User: A proline sits in a loop just past a helix in my target, an OST-HTH/LOTUS domain-containing protein from Acetobacterium. What would a nanobody need to fit this protein?

Target: MIRNITSEKNGSSQKDIQLKKELIQSFQLIVSENADPSGWANLGLVGSQIAQKHPTFKSKNYGYAKLRSLLEALNLFDIEVRKTANSKNPEALIRNKPQLKVKNAGL

Starting nanobody: QVQLQESGGGLVQAGGSLRLSCAASGNFSLSFANGWYRQAPGKEREFVAGIKKDRTAYADSVKGRFTISRDNAKNTVYLQMNSLKPEDTAVYYCAASPRFYTLGYWGQGTQVTVSS

The predicted pose of the binder on its target:
Amino acid sequence: MIRNITSEKNGSSQKDIQLKKELIQSFQLIVSENADPSGWANLGLVGSQIAQKHPTFKSKNYGYAKLRSLLEALNLFDIEVRKTANSKNPEALIRNKPQLKVKNAGL
Amino acid sequence: QVQLQESGGGLVQAGGSLRLSCAASGNFSLSFANGWYRQAPGKEREFVAGIKKDRTAYADSVKGRFTISRDNAKNTVYLQMNSLKPEDTAVYYCAASPRFYTLGYWGQGTQVTVSS
Repeated sequence: MIRNITSEKNGSSQKDIQLKKELIQSFQLIVSENADPSGWANLGLVGSQIAQKHPTFKSKNYGYAKLRSLLEALNLFDIEVRKTANSKNPEALIRNKPQLKVKNAGL
Repeated sequence: QVQLQESGGGLVQAGGSLRLSCAASGNFSLSFANGWYRQAPGKEREFVAGIKKDRTAYADSVKGRFTISRDNAKNTVYLQMNSLKPEDTAVYYCAASPRFYTLGYWGQGTQVTVSS
């Protein structure tokens, strides 16, 4: 028995309930490319890069009103709000979670 | 595959110094970004120092005492730790982030114990 719960919008399928691995990997790469030496990147800049590279992606299509909430739910990122030296207001920062164990996955 | 090997940990008195080394094994250059993290018993792993190209960053608790550097010819990243304090006691992990991967590579850690 196959049950499809689909978003009837552009490209809806069972994959619309779960993000594609390629998209998640692209988010992780965008974070890495924009990170400073501590591994932290400005979340606003990351969001802009995601929108540029993936113009059909909308976090609301996955049930999240904000990109930040979707990224938190993936459990692949740390997100913090900090006052930074280059900003009068606190900024949201994001990093890829450090992998605590290196598995032999042919990396 | 990438494996990272930390060395240089040990027991040292407060005020002393240690130099940690992290070498990548295999036939490839060190990655795009490298860092040191530490984990004390019962605490979460925390950032200590990082290097990306020619920029560095440090946790506030170690600024002015620790220095990260990289020798690309030796595929080795170093952490010079001066003016050590008992609160620096932890397992220290080297991390590398390849340019095109988001998953970091971690060493197995080296124990640093600073006696009061």

Reply: That proline is the target's P37, with each chain numbered sequentially rather than by an antibody scheme. Nothing here is measured in a lab: structures are predicted, and outcomes reflect how the model rates each interface. The starting nanobody has no reliable placement on the target.

User: What do the swaps G50A+R55Y in the binder's CDR2 do?

Reply: The variant ranks worse. Neither design docks convincingly, so contacts cannot explain the difference. The start remains the running best.

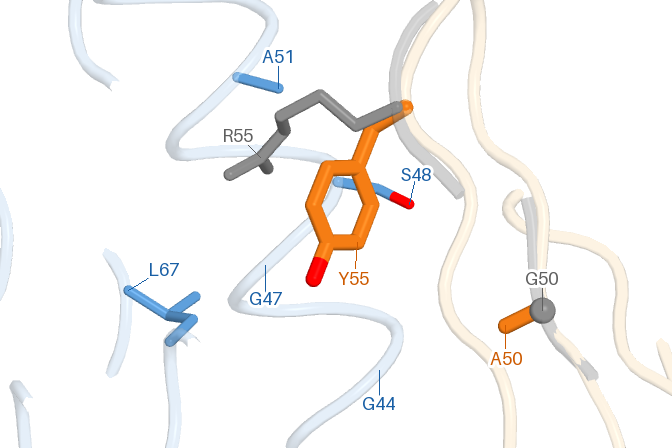
G50A+R55Y near target G44, S48 and L67, with the old binder laid onto the new pose; old side chains are gray, new ones orange and target residues blue. These views use one predicted model apiece and draw its polar contacts as dashes; the description keeps to bonds found in a majority of the models.

User: And A33I+L103Y, in CDR1 and CDR3?

Reply: Computed binding goes up, and both swaps carry forward. A defined pose appears, with binder I33 grazing target S32, A35, D36 and P37, and binder Y103 resting on target Q99. An aromatic ring offers glutamine a broad, flat surface, though either swap could supply the gain.

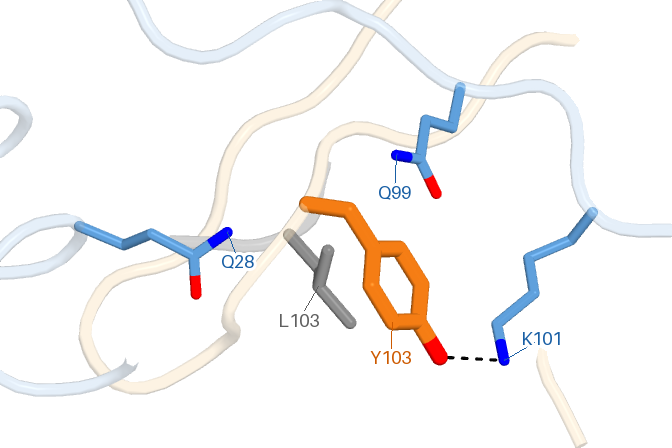
L103Y with target Q28, Q99 and K101.

User: What happens with S97L+T102I in CDR3?

Reply: This ranks better and becomes the running best. Binder L97 only brushes target S32, as serine does, and binder I102 keeps threonine's packing against Q25 and Q28 of the target helix. The pose shifts, costing binder G104 a backbone hydrogen bond to target Q99 and binder W106 its contact with target P98. The extra hydrocarbon may cover the helix better, but the contacts show no obvious gain.

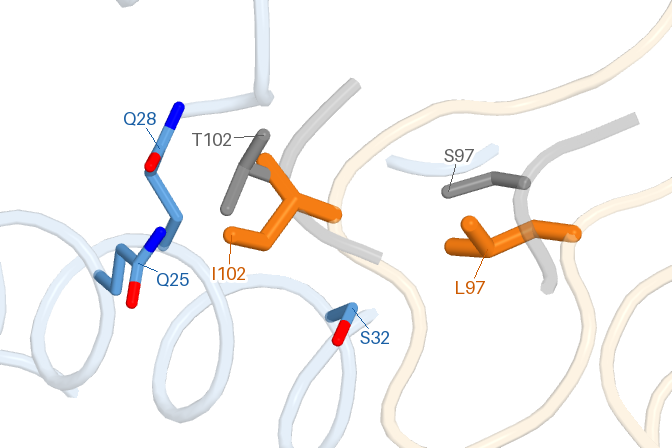
S97L+T102I with target Q25, Q28 and S32.

User: How about K52R+L97Q?

Reply: Computed binding goes down sharply, leaving no dependable pose. In the running best, K52 of CDR2 hydrogen-bonds to the backbone of target E33 and A35 and lies against P37. Arginine keeps the charge, but its broader tip may not fit there. Making binder L97 polar could also be responsible.

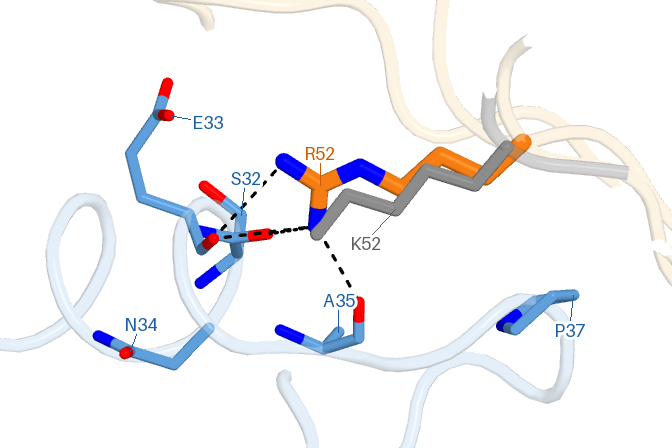
K52R with target E33, A35 and P37.

User: What about F100E+I102T?

Reply: It ranks worse. Binder F100 lightly touches target L29 and E33, while glutamate finds no lasting partner, perhaps because E33 is also negative. Binder T102 merely skims target Q28 and Q99, giving up isoleucine's packing on Q25 and Q28. The shifted pose returns binder W106 to target P98, without making up the loss.

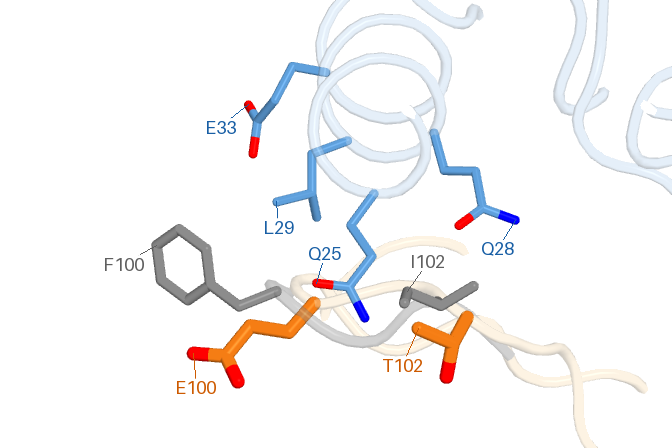
F100E+I102T with target Q25, Q28, L29 and E33.

User: And N34Q+G50S, in CDR1 and CDR2?

Reply: The variant ranks far worse and cannot be placed reliably. Binder N34 and G50 both sit at the edge of target P37 in the running best. Each swap adds bulk, so crowding of the rigid proline is a plausible cause.

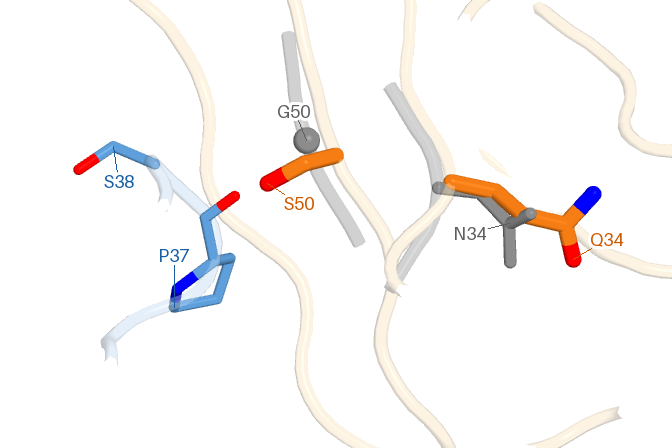
N34Q+G50S with target P37 and S38.

User: What does R99M+F100Y+Y103T do to CDR3?

Reply: Computed binding goes far down, and the pose becomes uncertain. Binder R99 forms a salt bridge with target E33, which neutral methionine cannot reproduce. Threonine also lacks the ring that binder Y103 lays on target Q99. Either loss could matter, and the effect of F100Y cannot be separated from them.

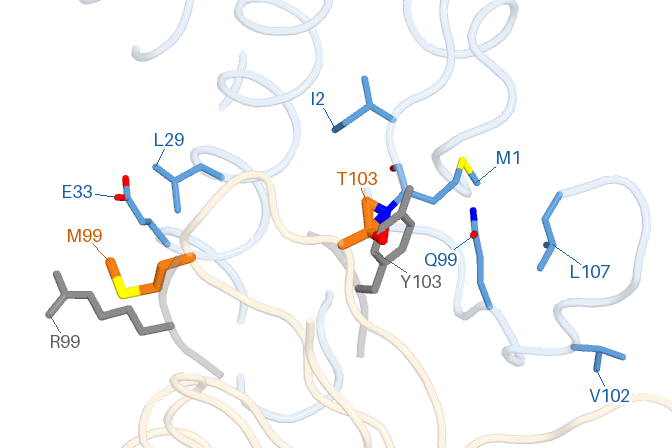
R99M and Y103T with target L29, E33 and Q99.

User: How does A57H+I102T fare?

Reply: It ranks much worse, with no trustworthy docking. The small methyl of A57 in CDR2 fits against target P37, where histidine may be too large. Meanwhile, threonine takes hydrocarbon away from binder position 102, which faces target Q25 and Q28.

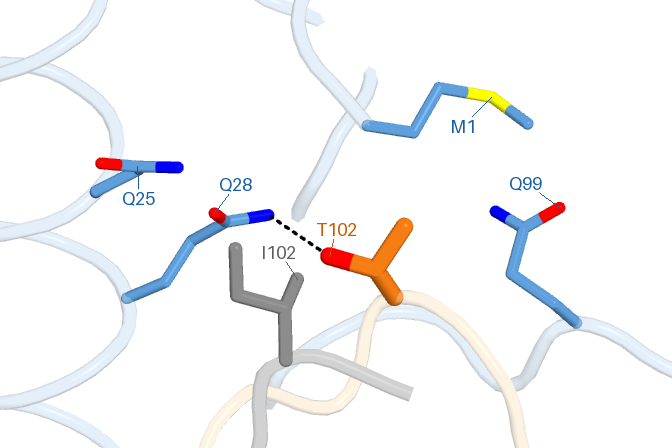
I102T with target Q25, Q28 and Q99.

User: And F32H+R55H+F100Y, one swap in each CDR?

Reply: Computed binding goes down. Binder H32 trades phenylalanine's packing on target S32 and E33 for a hydrogen bond to the S32 backbone. Binder H55 hardly reaches target P37, which the longer arginine lies against. Binder Y100 keeps the light contact with target L29 and E33, and binder I33 settles onto target A35. The lost packing may outweigh these gains.

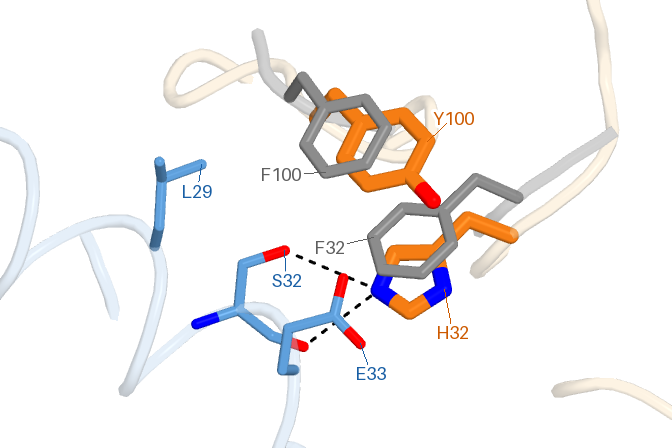
F32H and F100Y with target L29, S32 and E33.

User: What about F32L+I33Y+K52M?

Reply: That ranks far worse, and no clear pose survives. Methionine cannot donate the hydrogen bonds that binder K52 gives the backbone of target E33 and A35. In CDR1, leucine removes the ring covering target S32 and E33, while tyrosine adds bulk near A35 and P37. Any of these could contribute.

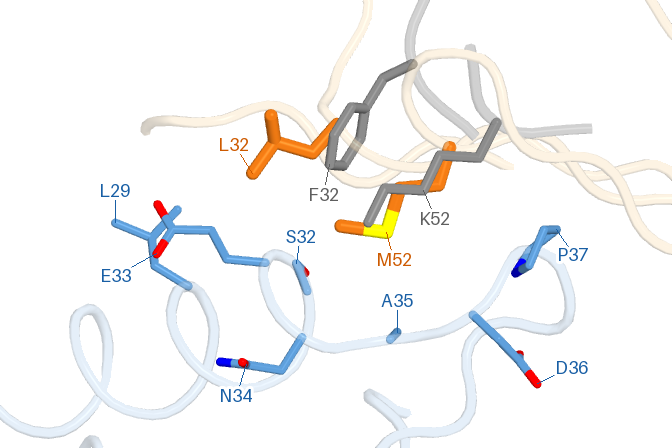
F32L and K52M with target S32, E33, A35 and P37.

User: And N34W+R55I+Y103H?

Reply: Computed binding goes down steeply, and the binder's placement is unresolved. Tryptophan may be too big where binder N34 grazes target P37, and isoleucine lacks the reach of binder R55 toward that proline. Histidine also offers target Q99 a smaller ring than binder Y103 does.

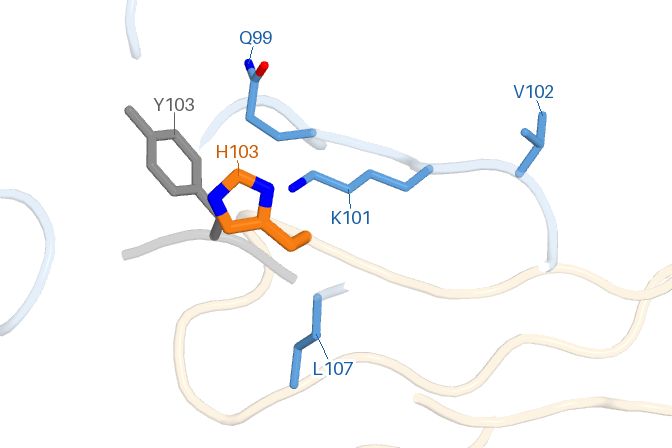
Y103H with target Q99, K101 and V102.

User: What comes of F100Y+G104F+Y105H in CDR3?

Reply: It ranks far better, and all three swaps join the running best. Binder F104 covers target G39, whereas binder G104 has no stable contact. Glycine leaves its backbone exposed, which may suit a flat ring. Binder Y100 still just brushes target L29 and E33, and binder position 105 remains without a steady partner.

The pose also shifts. Binder I33 packs against target A35, binder L97 closes on target S32, and the backbone of binder Y101 hydrogen-bonds to that serine. Binder F32 leaves target S32, and binder I102 leaves target Q25. The new ring is a tempting explanation, but no single swap is isolated.

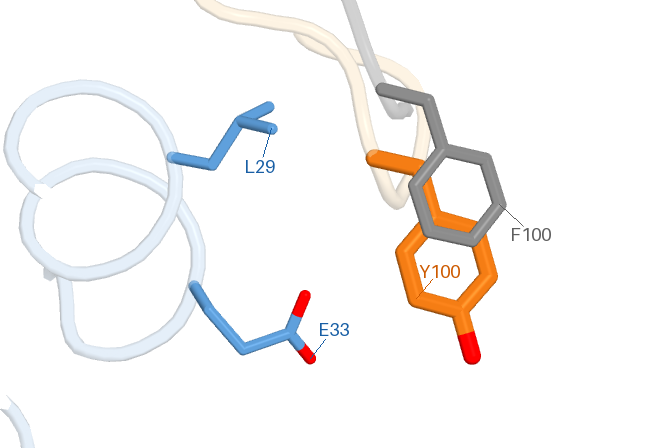
F100Y with target L29 and E33.

User: From there, what does I33T+H105Y do?

Reply: The variant ranks far worse. Binder T33 gives up isoleucine's nonpolar contact with target A35 and only skims P37. Neither residue at binder position 105 holds on to the target. Binder L97 also loses target S32, and binder I102 loses the backbone hydrogen bonds it makes to target S32 and N96 in the running best. The swaps may therefore disturb how CDR3 is seated.

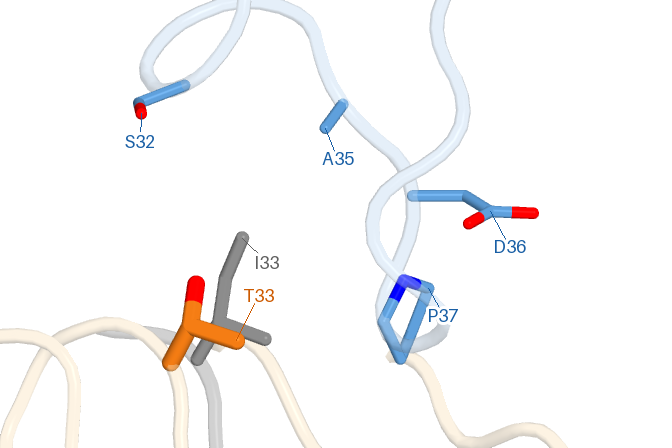
I33T with target S32, A35, D36 and P37.

User: How about I102T+Y103T?

Reply: Computed binding goes down a long way. Binder T102 lies against target Q25, Q28 and L29, but lacks isoleucine's packing on N96 and the backbone bonds to S32 and N96. Binder T103 loses both tyrosine's hydrogen bond to target Q28 and its contact with Q99. Binder I33, Y101 and F104 lose contacts too, while F32 and W106 gain some. The larger side chains probably help hold the loop's backbone in place.

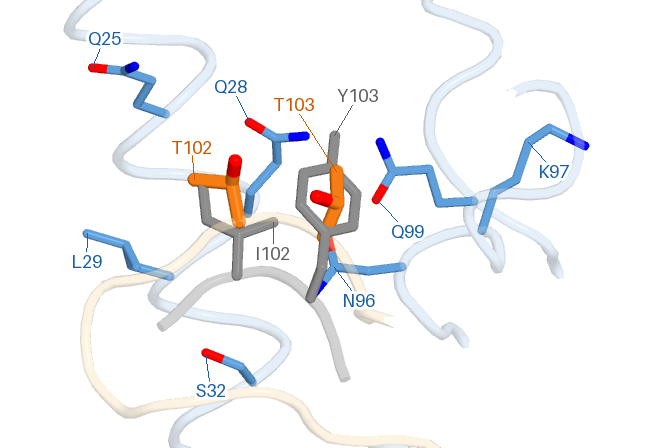
I102T+Y103T with target Q28, L29, S32, N96 and Q99.

User: And Y100N+F104Y?

Reply: This one ranks worse. Binder N100 touches target L29 and E33 as lightly as tyrosine does. Binder Y104 only grazes target G39 and Q99, where phenylalanine sits firmly on G39. The added hydroxyl may displace the ring, although Y100N could share the blame.

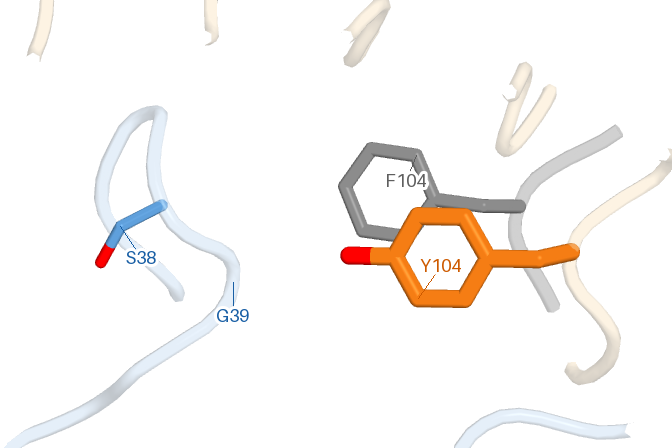
F104Y with target S38 and G39.

User: What happens with I102V+Y103W?

Reply: Computed binding is about level, so the running best stays. Binder V102 preserves the packing on target Q28, L29 and N96 and the backbone bonds to S32 and N96. Binder W103 hydrogen-bonds to the backbone of target K97 instead of to Q28, and rests on P98 and Q99. Binder framework residue F47 gains contact with target P37. Together, a branched nonpolar residue and a hydrogen-bonding aromatic seem to do the same job as before.

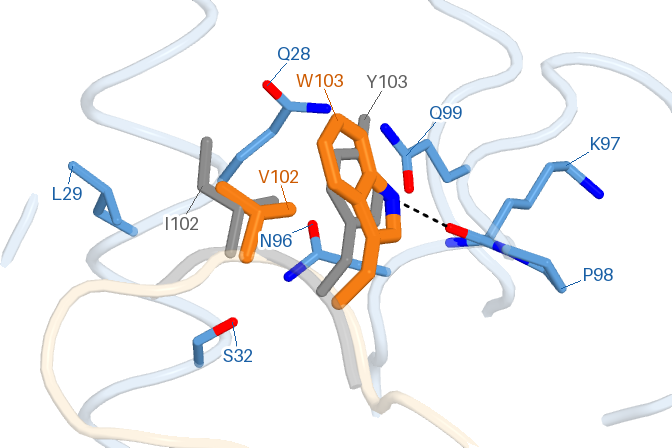
I102V+Y103W with target Q28, S32, N96, K97, P98 and Q99.

User: And Y103E+H105Y?

Reply: It ranks much worse. Binder E103 keeps neither tyrosine's bond to target Q28 nor its packing on Q99, and binder position 105 again has no lasting contact. The pose moves, separating binder I33 from target A35 and binder L97 and Y101 from target S32, despite new contacts by binder F32 and W106. Losing the ring is a likely cause, but both variants with H105Y fare badly, so an indirect role for histidine is possible.

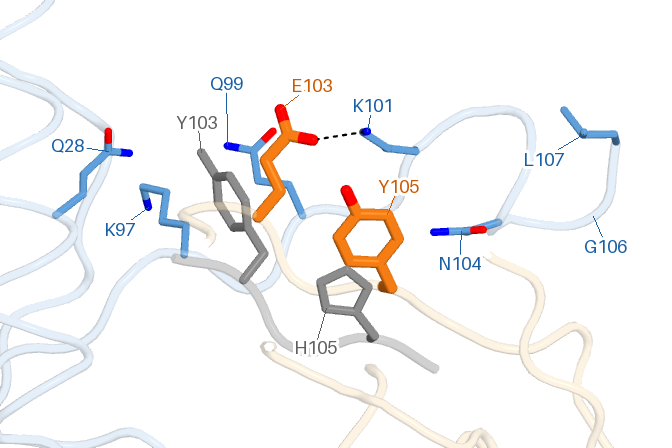
Y103E+H105Y with target Q28, K97 and Q99.

User: What about F32H+L97S?

Reply: Computed binding goes down sharply. Binder H32 hydrogen-bonds to target S32 in place of phenylalanine's packing on E33, and binder S97 loses leucine's contact with S32. As the pose shifts, binder Y101 and I102 lose their backbone bonds to that serine, and binder I33 leaves target A35. A new polar contact seems a poor trade for that arrangement.

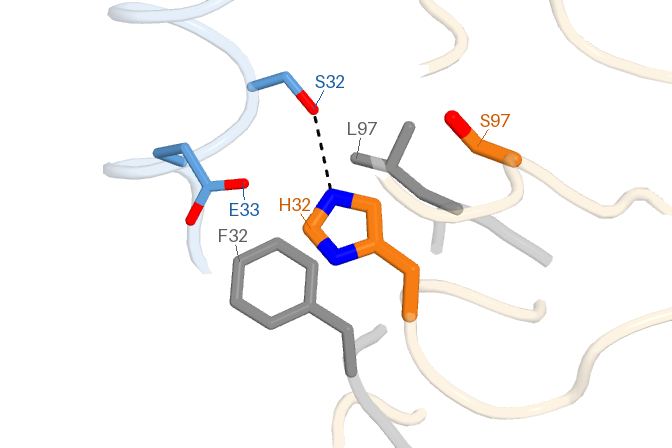
F32H+L97S with target S32 and E33.

User: Which design is best overall?

Reply: The one carrying A33I+S97L+F100Y+T102I+L103Y+G104F+Y105H. It ranks far better than the start and has a confidently predicted interface.

Its sequence: QVQLQESGGGLVQAGGSLRLSCAASGNFSLSFINGWYRQAPGKEREFVAGIKKDRTAYADSVKGRFTISRDNAKNTVYLQMNSLKPEDTAVYYCAALPRYYIYFHWGQGTQVTVSS

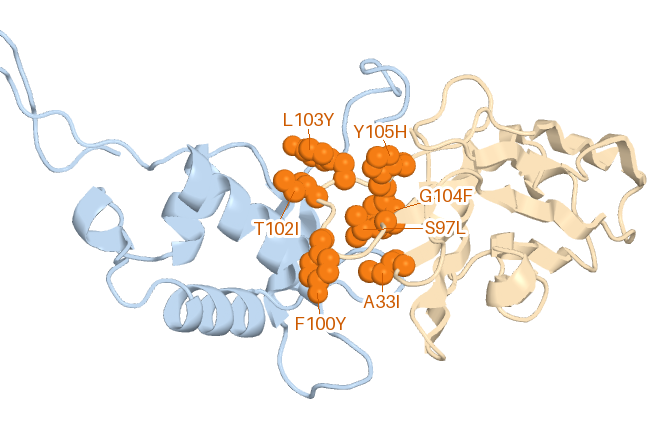
The whole final complex, with the target pale blue, the binder pale orange and side chains that differ from the start as orange spheres.

User: So what does this target want from a binder?

Reply: The predictions favor a CDR3 seated against the target helix, with the backbone of binder Y101 and I102 hydrogen-bonding to target S32, and I102 also to target N96. They favor a branched nonpolar residue at binder 102 against target Q28 and L29, and a large aromatic at binder 103 against target Q99. Around these, binder L97 meets target S32, binder R99 pairs its positive charge with target E33, and binder F104 covers target G39.

In CDR1, the favored side chains are nonpolar, with binder F32 on target E33 and binder I33 on target A35. Target P37 is enclosed by the binder's long K52 and R55 and small A57, with K52 also bonding to the backbone of target A35 and binder F47 resting on target S38.

The variants argue against extra bulk at binder 34, 50 and 57, against polar replacements at 32, 33, 97 and 102, and against losing K52, R99 or the ring at 103. Because every variant combines swaps, each of these preferences is an inference.